# A nanobody against a putative restriction endonuclease domain-containing protein

The nanobody covers a largely hydrophobic surface where a helix lies beside exposed strand residues, with polar and charged groups around the rim. The target is a putative restriction endonuclease domain-containing protein, possibly just one domain of it. All structures and binding effects here come from computation rather than experiment.

Target: MTTQTKAPPHSSSALELPLRRFTVAEYHAMAEAGILTEDDRVELLDGVIVNMAPIGSRHLGCVNAYVRAFTEAVGRRAIVQVQSPIRLDDGTEPQPDLVLLQERADFYASGHAGPQDVLLVIEVADSSVDYDRDEKLPRCRDTGRYRDAGWAFIP

Starting nanobody: QVQLQESGGGLEQPGGSLRLSCATSGVKLDIKVIGWYRQAPGKQRELVATFILEDIIYYADFVEGRFTISRDNAKNTVYLQMNGLRPEDTAVYYCHAYARREGEELPENYWGQGTQVTVSS

Here is the predicted structure of the unmutated complex.
């Protein structure tokens, strides 16, 4: 009896392409070499360098409201980090809209926060800036390790 | 050894109520974050409600005021009161804690085994 093999839906082609996945160390080496610059607005998700969407005013307004609310609630008990990197593992370093971090005297100047420093991550979706929805949301869902930390996604 | 044990799941009708409990046991914990996640079949795990730094509460938007998180520090137990249950609330509910064990330098994530909540359609 023969079994029927079903092709994956919406794959990039009839052939599966092997992706070269980068480590966080390699990603930083690209930055040091000038291949990636501070203006490239990228993040590393499960070894893949992805572009971040431009920030619309509705999205920014939501982020600002959360920044005020959490800054007031946590005071000096935690650090509110905004749209800046956290290192979740050796292949994932996102730039979430808002992160609550454990208090640390150097404010993380000596190195990016890791998973053990993170109290809560908030990502704000902005449907008026839809270009990132098809890229960022699937990566966030597919990165199970990254989803297992204290993580909230605001649609 | 640290254990989180959920209880209180079950089968309910739409509009019904359930109260989930999560008891922490084992070595003493310095808890930074504690709360509830859920995972429906074929979906990713999602945050439902959580305490942050003992007294800050975050609820996911889909909760819509129907669930209430609470805790009893004397019993080392966190609760999720679930009212107005809907079929889309059907999932395995997990207790989650981000905590440092006494004597350890850094906090770690801890998960319970999960408790099934089923809301008939």
């Amino acid at each position: 009896m023969t079994t029927q093999t079903k092709a994956p839906p919406h794959s990039s082609s009839a052939l599966e392409l092997p992706l070269r996945r980068f480590t966080v160390a390699e990603y930083h080496a690209m930055a040091e070499a000038g291949i990636l610059t501070e203006d490239d607005r990228v993040e590393l998700l499960d070894g893949v360098i992805v572009n971040m969407a431009p920030i619309g005013s509705r999205h920014l307004g939501c982020v600002n409201a959360y920044v005020r609310a959490f800054t007031e609630a946590v005071g000096r008990r935690a650090i509110v980090q905004v749209q800046s990197p956290i290192r979740l593992d050796d292949g994932t370093e996102p730039q979430p809209d808002l992160v609550l971090l454990q208090e640390r005297a150097d404010f993380y100047a000596s190195g990016h926060a890791g998973p053990q420093d993170v109290l809560l991550v908030i990502e704000v979706a902005d449907s008026s800036v839809d270009y990132d929805r098809d890229e960022k949301l699937p990566r966030c869902r597919d990165t199970g390790r990254y989803r297992d930390a204290g993580w909230a996604f605001i649609p | 050894q640290v254990q989180l044990q959920e209880s209180g799941g079950g089968l309910e009708q739409p509009g019904g109520s359930l109260r989930l409990s999560c008891a922490t046991s084992g070595v003493k914990l310095d808890i930074k974050v504690i709360g509830w996640y859920r995972q429906a079949p074929g979906k990713q795990r999602e945050l439902v409600a959580t305490f942050i730094l003992e007294d800050i509460i975050y609820y996911a938007d889909f909760v819509e005021g129907r669930f209430t998180i609470s805790r009893d520090n004397a019993k080392n137990t966190v609760y999720l009161q679930m009212n107005g249950l809907r079929p889309e609330d059907t999932a395995v509910y997990y207790c989650h804690a981000y905590a440092r064990r006494e004597g350890e330098e850094l906090p770690e994530n801890y998960w319970g085994q999960g408790t099934q909540v089923t809301v008939s359609s």

Numbering runs sequentially along each chain, not by an antibody scheme. Mutations are always in the binder, and each mutant is built on and compared with the template, the best design so far.

## CDR2 and the hydrophobic patch

I52T changes a CDR2 isoleucine that rests against the target's Leu100 and Leu120. Predicted affinity decreases sharply. The mutant cannot be placed reliably, probably because threonine offers these leucines less nonpolar surface and a hydroxyl they cannot satisfy.

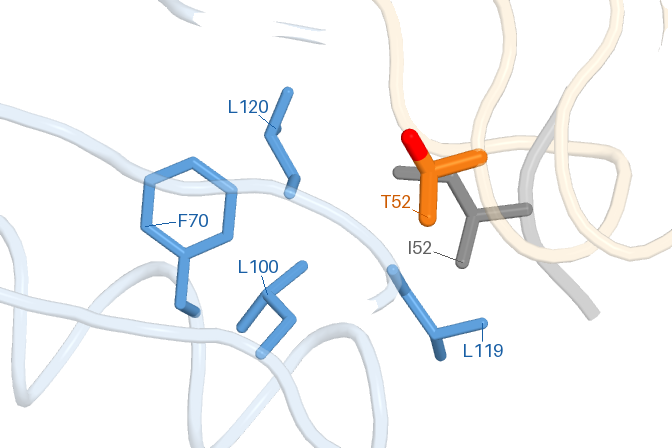
I52T near target Leu100 and Leu120, with the old side chain gray, the new one orange and target residues blue. Throughout, dashed lines are the polar contacts of just the one model drawn; the text counts only contacts that most of the models share.

I52K+D55E+Y98W alters that same isoleucine, the aspartate salt-bridged to target Arg77, and a CDR3 tyrosine that touches target Leu119 and hydrogen-bonds to the Gln116 backbone. This mutant is predicted to bind much more weakly. Its position is uncertain; a lysine charge among leucines is one plausible cause.

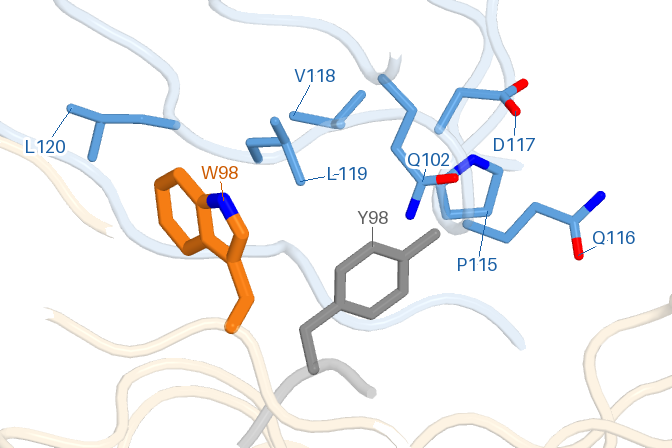
Y98W near target Pro115, Gln116 and Leu119.

I56T+Y58F+L106F replaces residues contacting the target's Ala73 and Val74 (Ile56), Ala152 and Ile154 (Tyr58) and, faintly, Gln116 (Leu106). Predicted affinity is far lower. No dependable binding mode emerges, and the mutations' effects cannot be separated.

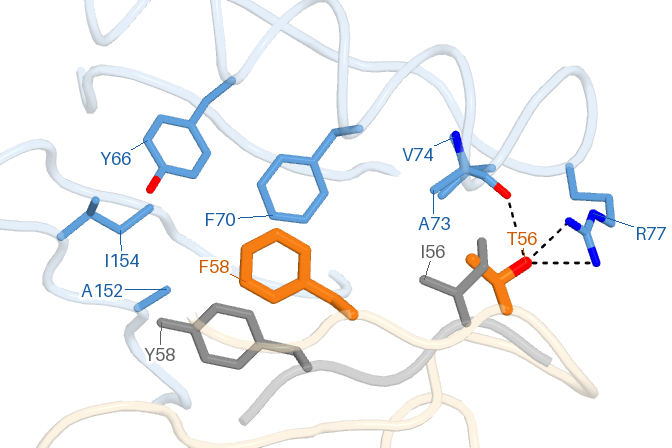
Y58F and I56T near target Ala73, Val74, Ala152 and Ile154.

K32N+Y58V changes a CDR1 lysine that grazes target Gln102 and Leu119, along with the tyrosine against Ala152 and Ile154. Predicted affinity decreases. The placement is again unclear, though valine may be too short to cover what the ring does.

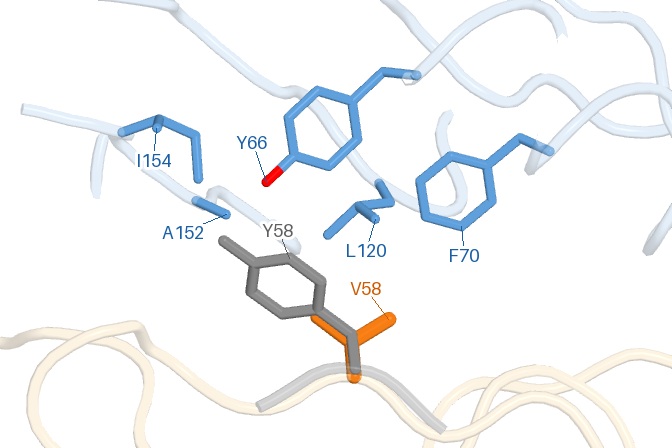
Y58V laid onto the template's pose, near target Ala152 and Ile154.

## The helix face and the strand edge

V33R+Y58F+E108F replaces the valine against target Leu119, the tyrosine against Ala152 and Ile154, and a glutamate with no lasting contact. Predicted affinity increases, and this mutant becomes the template. The binder shifts: Arg33 lies against target Leu119 and Leu120 and hydrogen-bonds to the Leu119 backbone, while Phe58 meets target Tyr66, Phe70 and Ile122. Binder Tyr98 leaves Leu119, and Phe108 finds no steady partner. The hydrogen bond and aromatic packing could both contribute, although Y58F also appears in an earlier, much poorer mutant.

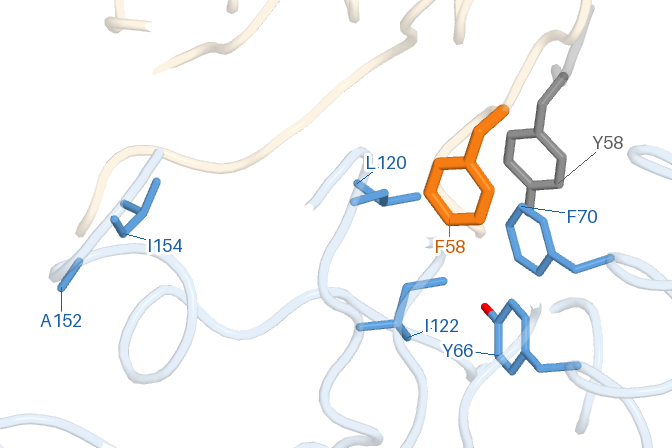
Y58F near target Tyr66, Phe70 and Ile122.

I56Y changes the isoleucine now against target Val74 and Arg77. Predicted affinity is much lower. With no reliable complex to inspect, the likely explanation is that the ring is too bulky beside the helix.

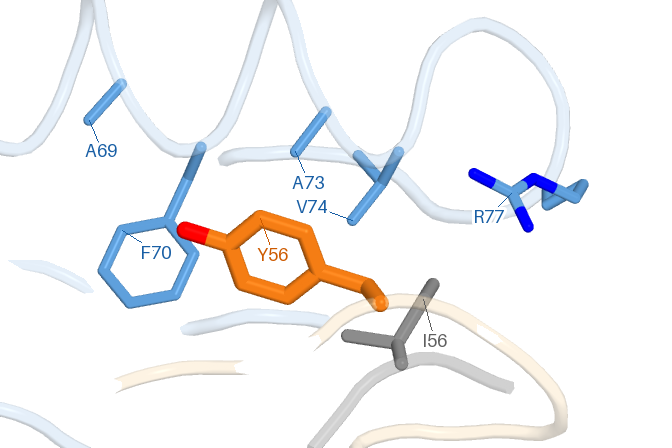
I56Y near target Ala73, Val74 and Arg77.

R33F replaces the arginine that touches target Leu120 and hydrogen-bonds to Leu119. The mutant is predicted to bind far more weakly. Its orientation is unresolved, but a broad, rigid ring may not fit where valine or a flexible arginine can.

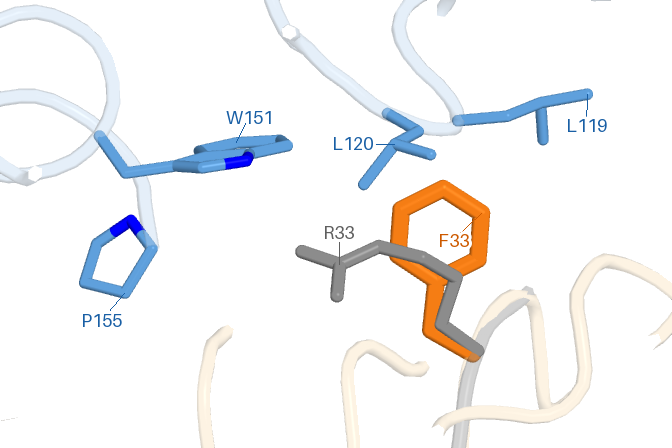
R33F laid onto the template's pose, near target Leu119 and Leu120.

D55Q+I56L+Y98V alters the salt bridge to target Arg77, the isoleucine against Val74 and Arg77, and the tyrosine now hydrogen-bonded to the target's Pro115 backbone. Predicted affinity decreases greatly, and the model settles on no clear arrangement. Glutamine lacks the charge and valine the hydroxyl for those polar interactions, but neither is tested alone.

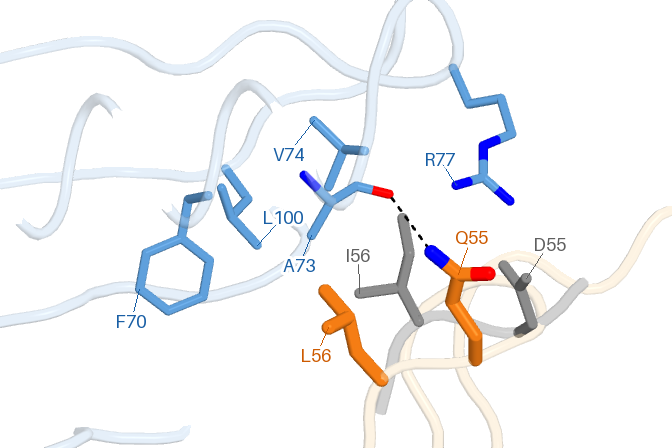
I56L and D55Q near target Val74 and Arg77.

## CDR3 and the rim

P107Y replaces a CDR3 proline resting on target Gln116. Predicted affinity is essentially unchanged, so the template stays. Tyr107 makes a backbone hydrogen bond to Gln116, perhaps offset as binder Arg33 loses target Leu120 and binder Ile52 loses target Leu100.

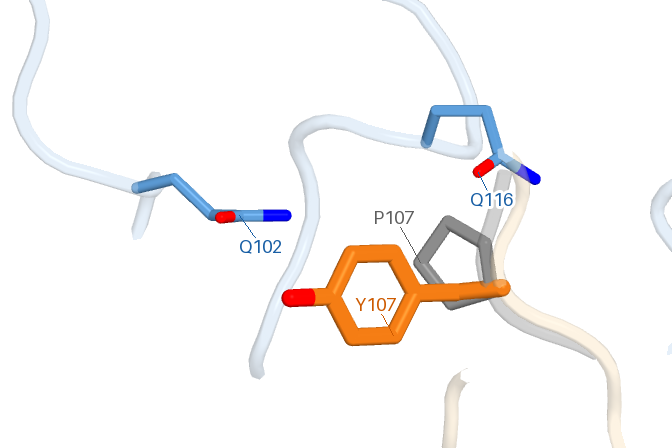
P107Y near target Gln102 and Gln116, with the template laid onto the new pose.

I56V+F58W+E105Q changes residues touching the target's Val74 and Arg77 (Ile56), Tyr66, Phe70 and Ile122 (Phe58) and, lightly, Gln116 (Glu105). Predicted affinity holds about level, and the mutations are not kept. Val56 meets target Ala73 and Val74, Trp58 meets Tyr66, Phe70 and Ile154, and Gln105 has no steady contact. Binder Tyr98 gains a hydrogen bond to the target's Asp148 backbone. Similar hydrophobic side chains seem to do comparable work here.

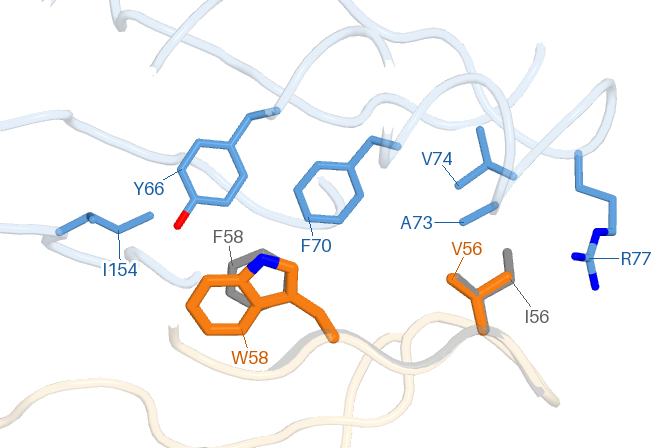
F58W and I56V near target Tyr66, Phe70, Ala73 and Val74, with the template laid onto the new pose.

## Around the target's Leu119

K32N+R33F replaces neighbouring CDR1 residues that both touch target Leu119, the arginine also bonding to its backbone and reaching Leu120. Predicted affinity is far lower. The complex is poorly defined, as with R33F alone, so the phenylalanine could account for the whole result.

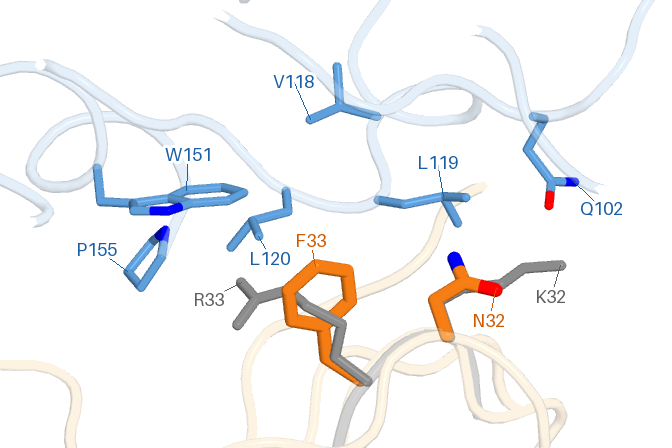
R33F and K32N laid onto the template's pose, near target Gln102, Leu119 and Leu120.

I52F+L53I+I56V reshapes the CDR2 residues against the target's Leu100 and Leu119 (Ile52), Arg77 and Leu119 (Leu53), and Val74 and Arg77 (Ile56). This mutant is predicted to bind more weakly. Phe52 keeps Leu100 and reaches Phe70 and Val74 but loses Leu119. Ile53 adds Val74, and Val56 touches only Ala73. All remain hydrophobic, which suggests that shape matters too.

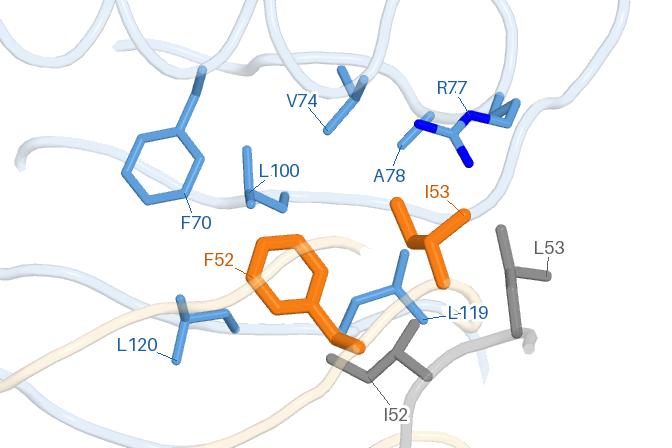
I52F and L53I near target Phe70, Val74, Arg77, Leu100 and Leu119.

I57P changes a CDR2 residue with no persistent target contact. Predicted affinity is higher, and the mutant becomes the template. Pro57 makes no steady contact either, though binder Arg33 now reaches target Gly150. The contacts explain little; proline may restrain the backbone between the binder's Ile56 and Phe58.

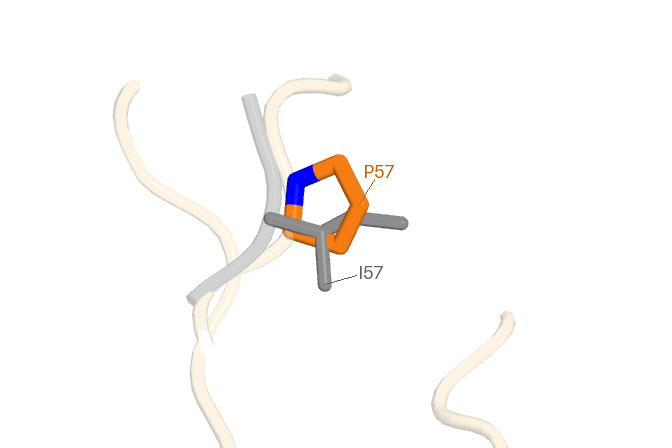
I57P with the template laid onto the new pose and no target residue close enough to draw.

## The target's Pro115 to Leu120 segment and the adjoining loop

Y98I+R101E+P107Y replaces the tyrosine that hydrogen-bonds to target Pro115 and touches Asp148 and Ala149, an arginine without steady contacts, and the proline on Gln116. Predicted affinity stays about the same, leaving the template in place. The binder shifts, with Ile98 and Glu101 making no lasting contact. Binder Tyr107 and Lys32 hydrogen-bond to target Gln116, and binder Leu53 to target Arg77, each through backbone atoms. Target Leu120 trades binder Arg33 for Phe58. These new interactions may compensate for losing Tyr98.

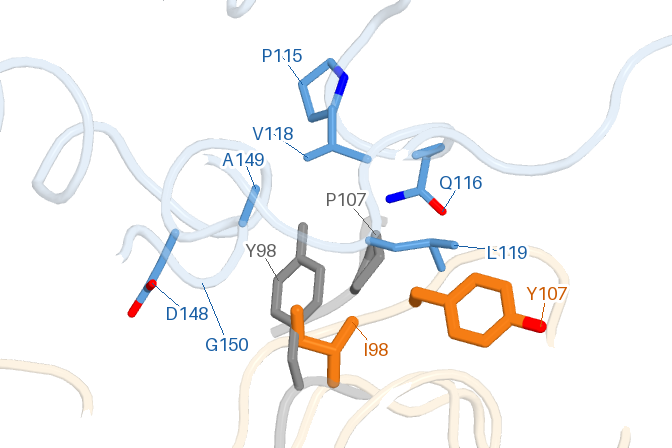
Y98I and P107Y near target Pro115, Gln116, Asp148 and Ala149.

I56T+Y98Q changes the isoleucine against target Ala73, Val74 and Arg77, and the tyrosine against Pro115, Asp148 and Ala149. Predicted affinity decreases steeply. Thr56 keeps Ala73 and hydrogen-bonds to Arg77, while Gln98 only brushes target Val118 and Leu119. Binder Leu53 gains target Val74, but Lys32 and Arg33 both lose target Leu119, and Arg33 also loses Gly150. The new hydrogen bond apparently cannot repay the lost packing.

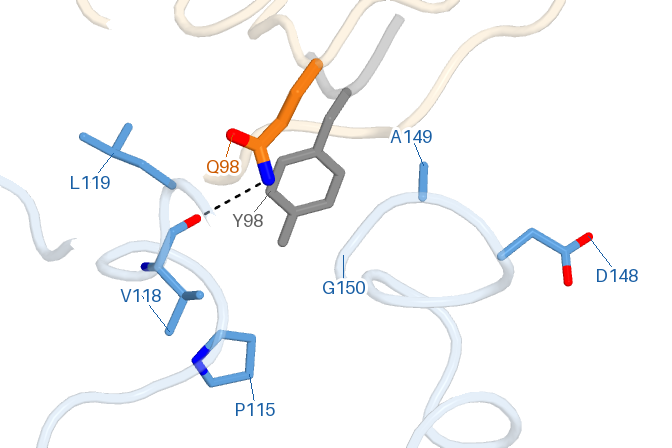
Y98Q near target Pro115, Val118, Leu119 and Ala149.

I31T+R33T replaces a CDR1 isoleucine with no steady contact and the arginine that hydrogen-bonds to target Leu119 and touches Leu120 and Gly150. The mutant is predicted to bind more tightly and becomes the template. The binder shifts, with Thr31 making no lasting contact and Thr33 only skimming Leu119 and Leu120. Binder Asn109 also loses a hydrogen bond to the target's Asp148 backbone. These contacts do not explain the gain, and neither mutation can be credited alone.

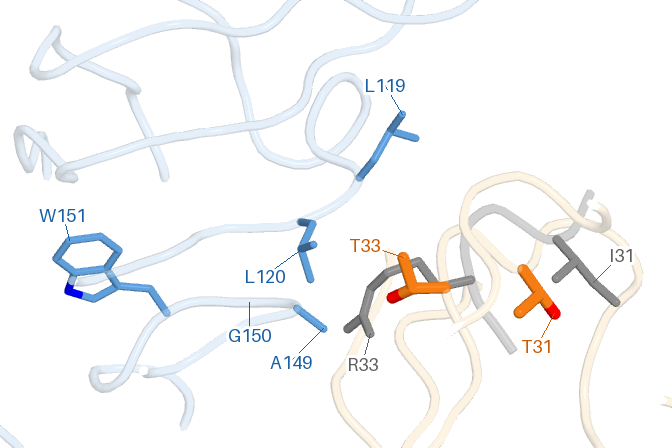
R33T and I31T near target Leu119, Leu120 and Gly150.

## The whole interface

The best design carries I31T+R33T+I57P+Y58F+E108F. Its predicted affinity is far higher than the starting nanobody's, and its modelled interface is moderately confident.

Final nanobody: QVQLQESGGGLEQPGGSLRLSCATSGVKLDTKTIGWYRQAPGKQRELVATFILEDIPFYADFVEGRFTISRDNAKNTVYLQMNGLRPEDTAVYYCHAYARREGEELPFNYWGQGTQVTVSS

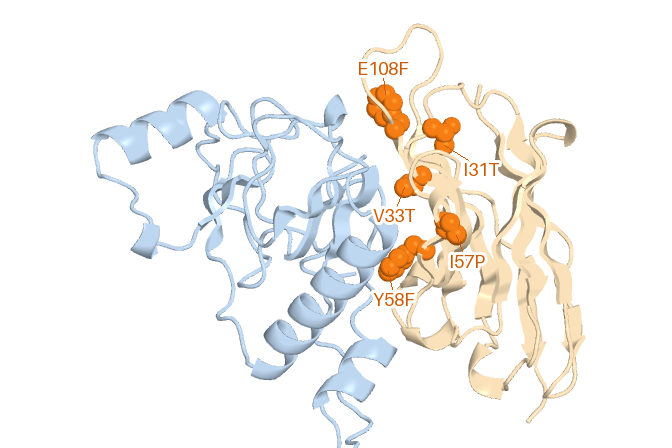
The final complex, with the target pale blue, the binder pale orange and side chains that differ from the start as orange spheres.

The predictions favor a hydrophobic CDR2 fitted to the helix and strand leucines. Binder Ile52 covers target Phe70, Leu100 and Leu119, and Leu53 covers Arg77 and Leu119. Position 56 suits a compact branched hydrophobe against target Ala73, Val74 and Arg77. Position 58 suits an aromatic ring, with phenylalanine meeting target Tyr66, Ala69, Phe70 and Ala73. Proline between them is favored despite making no steady contact.

At the rim, the final model keeps binder Asp55 paired with target Arg77, Lys32 on Leu119, and framework Asp61 against Arg141. Binder Tyr98 hydrogen-bonds to the target's Pro115 backbone and touches Val118 and Ala149, although one mutant does about as well without it. Binder Leu106 and Pro107 cover target Gln116. Position 33 accepts threonine or arginine.

The predictions argue most clearly against threonine at binder position 52, tyrosine at 56 and phenylalanine at 33, each tested alone. Threonine at 56 is also suspect, though it appears only in combination.